Client: The target is a VOC domain-containing protein from Gammaproteobacteria: MRTSNRSTMAAPAAGAGPASMPKTIDHIGIIVSDLEAATACYEPLFGTVAKVTELPAAGVRVASFKATNIEIELIAYLSDEPSLGRAAMGVQSGLNHLSIRVPDMAAAIDELTAAGWVLQRGFPTRGAGGTVAFFERDPASGLLLEICQPQQKDDA

The starting minibinder is: SLYEWLRDNGMSREEVIRELEAAIERQQRKLAEVARRGGGRAERARMRRIRATIEALREAIREAREDQ

Predicted starting complex, target first:
Amino acid sequence: MRTSNRSTMAAPAAGAGPASMPKTIDHIGIIVSDLEAATACYEPLFGTVAKVTELPAAGVRVASFKATNIEIELIAYLSDEPSLGRAAMGVQSGLNHLSIRVPDMAAAIDELTAAGWVLQRGFPTRGAGGTVAFFERDPASGLLLEICQPQQKDDA
Amino acid sequence: SLYEWLRDNGMSREEVIRELEAAIERQQRKLAEVARRGGGRAERARMRRIRATIEALREAIREAREDQ
């Protein structure tokens, strides 16, 4: 199993613990205006067929591409009306956010809050593959950070 | 949820309901417009998405009305 933590990189050095371990990037989110056209562009690039999920509660459709190491999510809004997705991600097309996979949403929120990240209101909430939470854009980098806790019981 | 986001960003229950009711009315007009143009595959898909949007807005209004 082990070597099971996991990464092809070396284990964390001294002081190992959940807070000091390297993070797993789950996916990158990209806002698009035409999901079908963007999907047709991306399928040959990644050599795979997208899985499309509709999430009306968030106001989005998501085309997911599983690359060898992370997922790419193309995200289109269902309408111009208010939605949690529009509130969290904004409306500008293009590269939007990255999502870090976490084993425990509450612990991850506490860790990030202690490090100065500000949880967006209305989160955590349900997303396509589990529970998700967006933080306010980091003012130094402009990064829109999401964390996600998968719902599957495939724990190592 | 959308209701929680709007509430926690300072909207009163009544403001949320009023805004989302206006959004539903806009989407109902859009639905009628798309239906009038005809029943091709693209139009049917748009109509399904408009109806899903209306349902999500109605759910947020119900949540607002049930809030203590």

Consultant: All structures and outcomes here come from comparing computed models, not from measurements.

Client: Could Q27N weaken the interaction with the target?

Consultant: Yes, it is predicted to. The binder's Gln27, in helix 2, rests against and hydrogen-bonds to the target's loop residue Glu81. Asparagine keeps the amide but is a carbon shorter, so it may fall short. The variant has no reliable placement, and the starting design remains the reference.

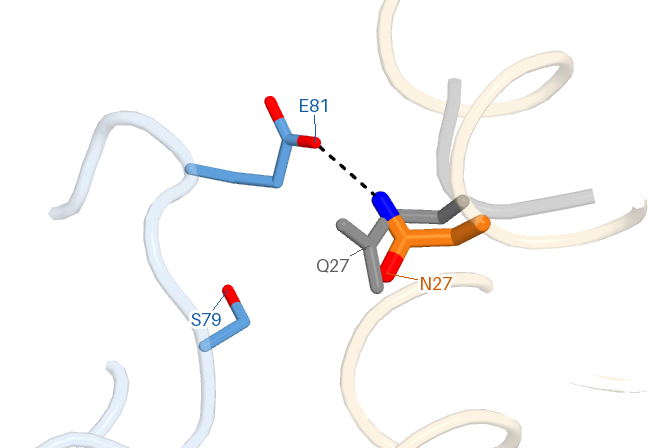
Q27N near the target's Ser79 and Glu81, with the old side chain gray, the new one orange and target residues blue. In every panel, a dashed line is a polar contact in that particular model; a bond that most other predictions lack is treated as absent in the text.

Client: Is binding diminished in the R26N variant?

Consultant: Yes, in the prediction. The binder's neighboring Arg26 forms a salt bridge with the same Glu81. Asparagine has neither the charge nor the reach, which probably explains why the binding mode becomes uncertain.

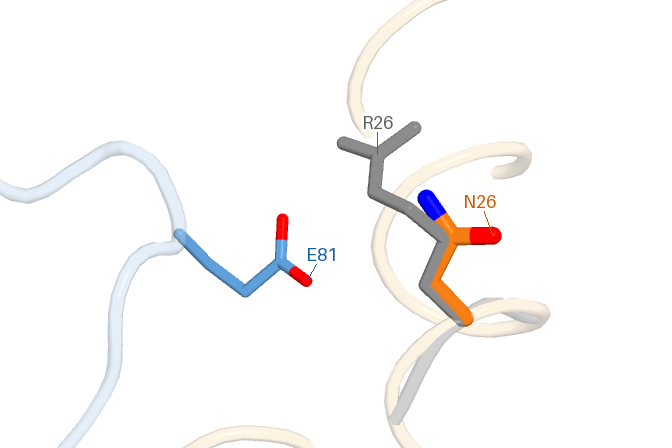
R26N overlaid on the reference pose, with the target's Glu81.

Client: Is L2S/D8P/Q27H/A52Q better, worse or the same as the reference?

Consultant: Much worse, by prediction, with no dependable pose. In the reference, the binder's Leu2 lies against the target's Pro82 and Ser83, Asp8 against Arg121, Gln27 against Glu81 and Ala52 against Pro56. Serine gives up nonpolar surface and proline could disrupt helix 1, but no single mutation can be blamed.

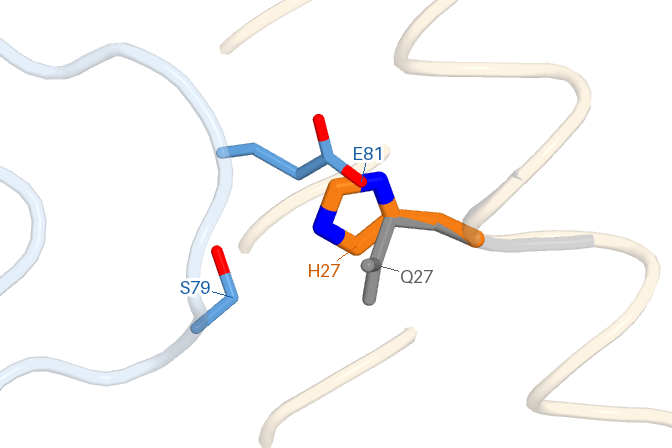
Q27H overlaid on the reference pose, with the target's Ser79 and Glu81.

Client: Were the binder to carry W5N/R48K, how would it fare?

Consultant: Likely far better, and this becomes the reference. In helix 1, the binder's Trp5 touches the target's Leu84, Ala87 and Arg121. Asn5 gives up Ala87, keeps the others and adds a hydrogen bond to the Arg121 backbone, so a small amide may suit this loop better than a bulky ring. The binder's position 48 has no lasting contact either way, and its Thr53 loses touch with the target's Glu81. Asn5 is the plausible cause, though the mutations come together.

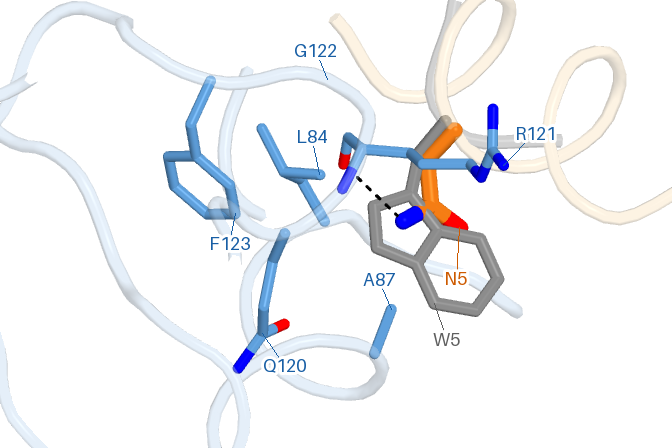
W5N among the target's Leu84, Ala87, Arg121 and Gly122.

Client: Following S1T/L2V/A23D/R26W, how does the binder compare?

Consultant: It is predicted to bind much worse, and its position is unresolved. The binder's Ser1 bonds to the target's Gly122 backbone to backbone, which threonine could also do. But valine shortens Leu2, tryptophan removes the Arg26 salt bridge, and aspartate replaces Ala23 right beside the target's acidic Glu81. Any of these could contribute.

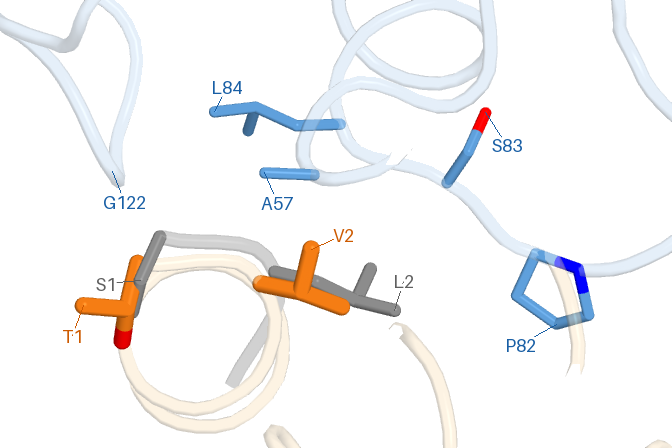
L2V and S1T overlaid on the reference pose, with the target's Pro82, Ser83, Leu84 and Gly122.

Client: What's L20A likely to do to binding?

Consultant: Likely diminish it sharply. The binder's Leu20, in helix 2, sits against the target's Pro82, a nonpolar ring in an otherwise polar stretch. Alanine is probably too small to cover it and may also support the binder's helices less well. No convincing docking emerges.

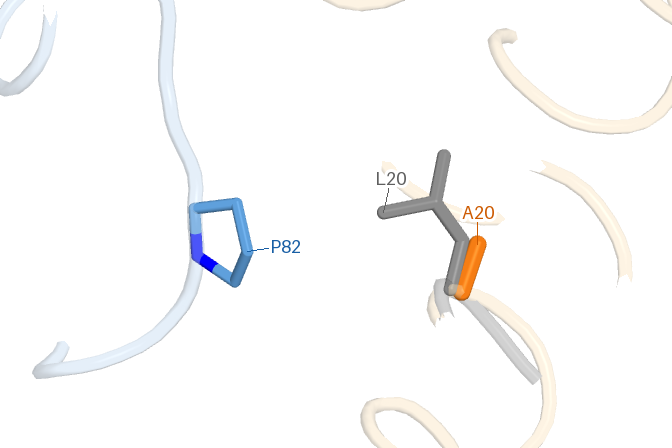
L20A overlaid on the reference pose, with the target's Pro82.

Client: Could E4D/A23E weaken the interaction?

Consultant: Yes, it likely weakens it greatly, leaving no clear pose. The binder's Glu4 only grazes the target's Gly122, while Ala23 fits against Glu81. As with aspartate earlier, an acid at position 23 could repel or crowd Glu81, although neither substitution appears alone.

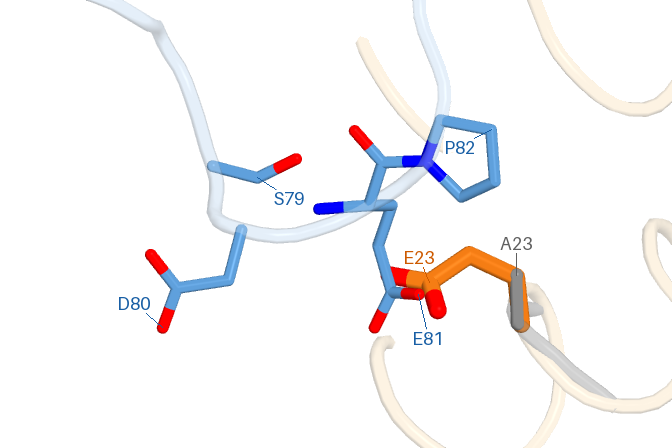
A23E overlaid on the reference pose, with the target's Asp80, Glu81 and Pro82.

Client: Is binding diminished with S1A/N9L/L20A/R49L?

Consultant: Yes, the models suggest a large loss and cannot place the binder with confidence. Its Ser1 bonds through the backbone, and Asn9 just brushes the target's Arg121. Its Arg49, in helix 3, leans on the target's Leu78 and Arg61, so leucine would remove a close pairing of positive charges. But L20A is very damaging alone and could mask any benefit.

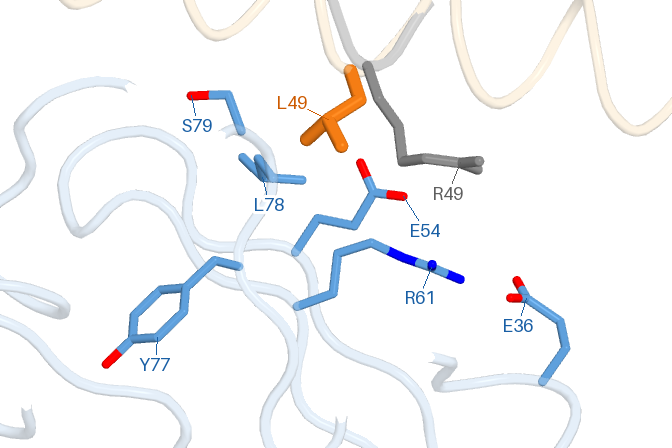
R49L overlaid on the reference pose, with the target's Glu54, Arg61 and Leu78.

Client: Is S1D/L20F/R26Q/L57I better, worse or the same?

Consultant: Far worse in the models, with no settled arrangement. Aspartate adds charge near the target's Gly122, and phenylalanine puts a bulkier group at Pro82. Glutamine cannot replace the binder's Arg26 salt bridge, and isoleucine reshapes Leu57, which also touches the target's Glu81. The lost charge echoes R26N, but the effects cannot be separated.

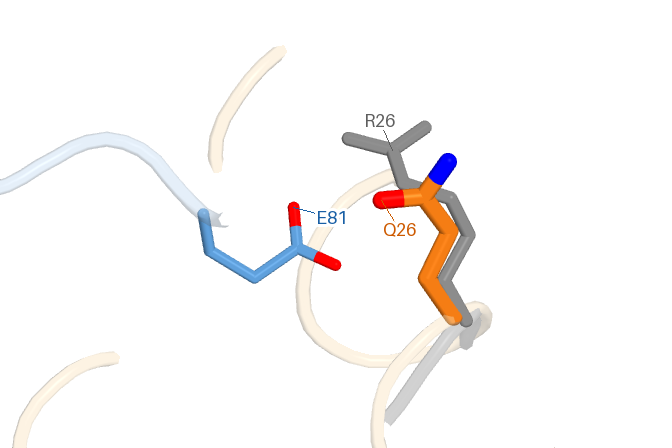
R26Q overlaid on the reference pose, with the target's Glu81.

Client: How would the binder fare carrying D8Q?

Consultant: Likely far worse than the reference. The binder's Asp8 lies against the target's Arg121. Gln8 keeps that contact, hydrogen-bonds to Arg121 through its own backbone and bonds to the backbone of the target's Gly122. These contacts do not explain the drop. Losing a negative charge beside the arginine is one possibility.

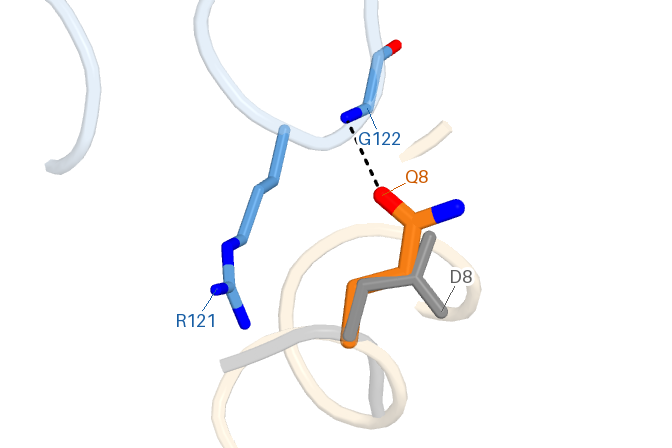
D8Q beside the target's Arg121 and Gly122.

Client: Following Q28E/R46E/A56G/E66A, how does binding compare?

Consultant: It is predicted to be better, so this is the new reference. The binder's positions 28, 46 and 66 make no persistent target contact before or after. Its Ala56 rests on the target's Pro56, whereas Gly56 only skims Pro56 and Ala57. Elsewhere, the binder's Lys48 gains a salt bridge to the target's Glu54, and Ala52 meets Glu54 and Leu78. Helix 3 may be seating differently, though no one mutation can take the credit.

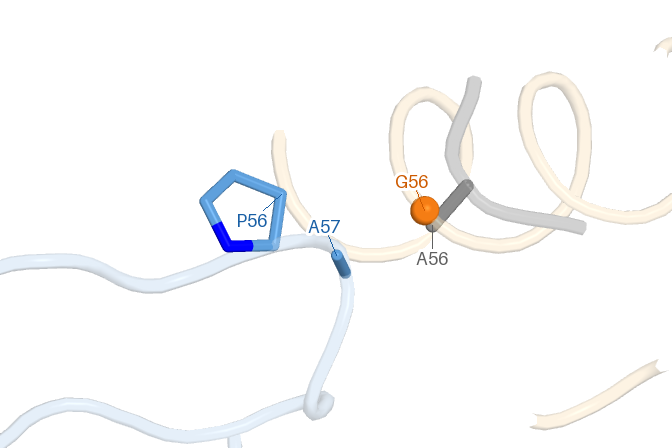
A56G beside the target's Pro56 and Ala57.

Client: What's L2I likely to do?

Consultant: Likely reduce binding a great deal. The binder's Leu2 now nestles against the target's Ser83 and Leu84, and with isoleucine the pose is indeterminate. Isoleucine is similarly hydrophobic but branches nearer the backbone, which suggests that shape matters here.

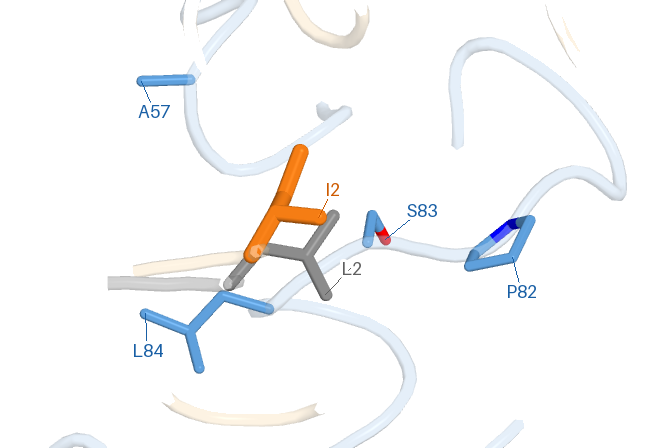
L2I overlaid on the reference pose, with the target's Pro82, Ser83 and Leu84.

Client: Could Q27L weaken the interaction?

Consultant: Yes, severely in the prediction, and no trustworthy pose remains. Leucine has roughly the bulk of the binder's Gln27 but cannot hydrogen-bond to the target's Glu81. Together with Q27N, this suggests the site needs both a polar tip and enough length.

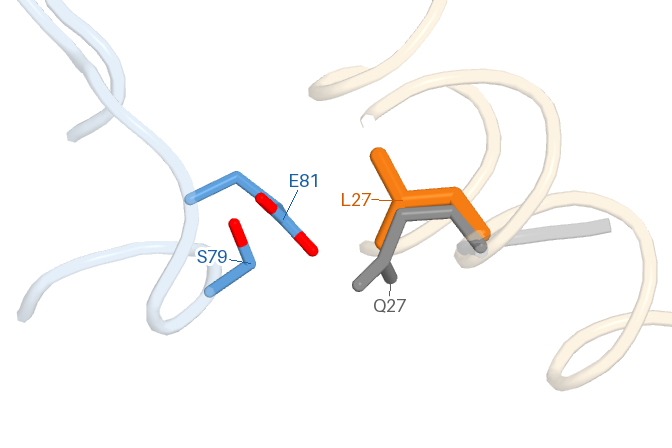
Q27L near the target's Ser79 and Glu81.

Client: Is binding diminished in the S12T variant?

Consultant: No, it is predicted to be enhanced, and this becomes the reference. The binder's position 12 lies in the loop between helices 1 and 2, without steady target contact as either residue. The salt bridge from its Lys48 to the target's Glu54 even disappears, so that pairing seems dispensable. The contacts do not account for the gain.

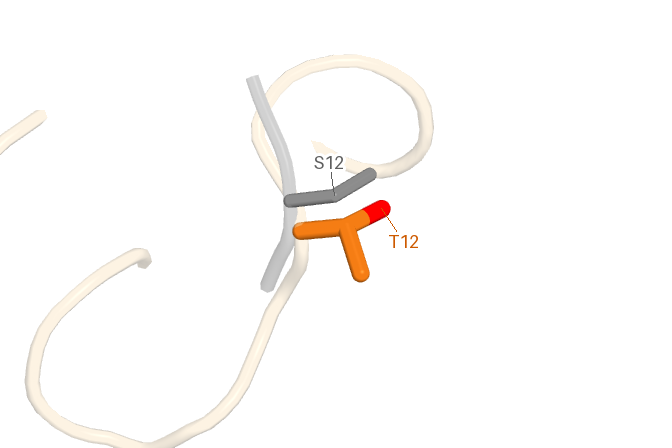
S12T, with no target residue close enough to be drawn.

Client: Is L2M/T53L better, worse or the same?

Consultant: Much worse, as modelled, and the docking is uncertain. The binder's Leu2 fits against the target's Pro82, Ser83 and Leu84, and Thr53 against Ser79 and Glu81. Flexible methionine may fit less snugly, while leucine brings nonpolar bulk to a polar spot. Either or both could be responsible.

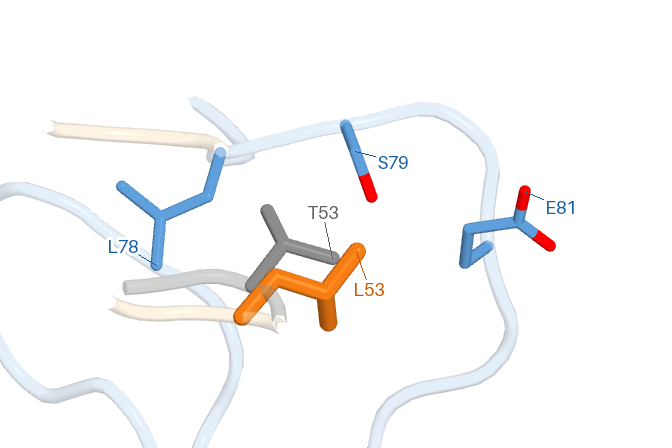
T53L overlaid on the reference pose, with the target's Leu78, Ser79 and Glu81.

Client: Were the binder to carry N5W/R18A, how would it fare?

Consultant: Likely far worse. The binder's Trp5 regains the target's Ala87 and still touches Leu84 and Arg121, but loses the hydrogen bond to the Arg121 backbone. The binder's Leu2 also parts from the target's Leu84, and Leu20 from Pro82, as though the ring displaces them. Position 18 stays off the interface. This mirrors W5N/R48K and supports asparagine, though a second mutation is again present.

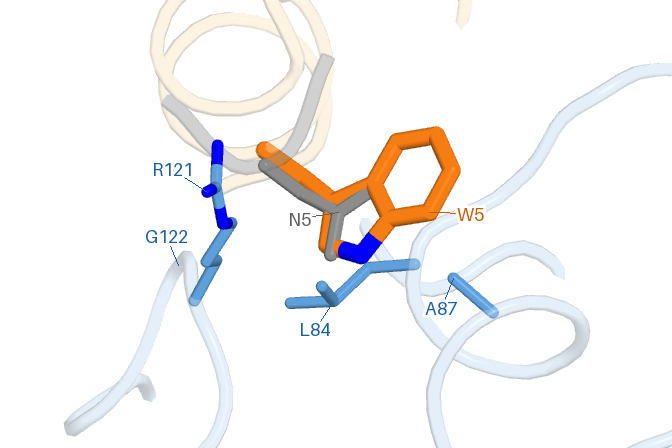
N5W among the target's Leu84, Ala87, Arg121 and Gly122.

Client: Which design is best overall?

Consultant: The one carrying W5N/S12T/Q28E/R46E/R48K/A56G/E66A, which has a confidently modelled interface and is predicted to bind far better than the start: SLYENLRDNGMTREEVIRELEAAIERQERKLAEVARRGGGRAERAEMKRIRATIEGLREAIREARADQ

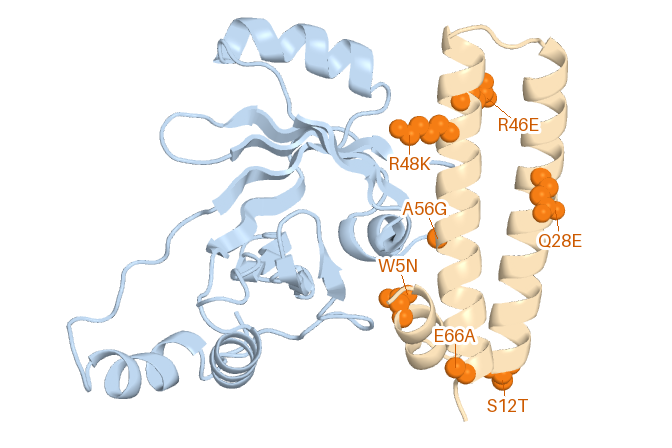
The final complex, with the target pale blue, the binder pale orange and side chains that differ from the start as orange spheres.

Client: What does this target want from a binder?

Consultant: The predictions favor surrounding the target's Glu81 with a positive arginine at binder position 26, a hydrogen-bonding glutamine at 27 and a small alanine at 23, backed by Thr53 and Leu57. They favor leucine at 20 against the target's Pro82, and leucine at 2 along Pro82, Ser83 and Leu84.

At the target's Arg121, they favor compact polar binder residues, namely Asn5, Asp8 and Asn9, with Ser1 bonding to the Gly122 backbone. The binder's helix 3 adds contacts through Arg49, Ala52 and Glu55 around the target's Glu54, Pro56, Arg61 and Leu78, though their individual value is unknown.

The models argue against shortening or neutralizing Arg26, making Gln27 shorter or nonpolar, shrinking Leu20, swapping Leu2 even for isoleucine, and replacing Asp8 with glutamine. Acids at 23 and tryptophan at 5 also look unfavorable, although that evidence comes only from combined mutations.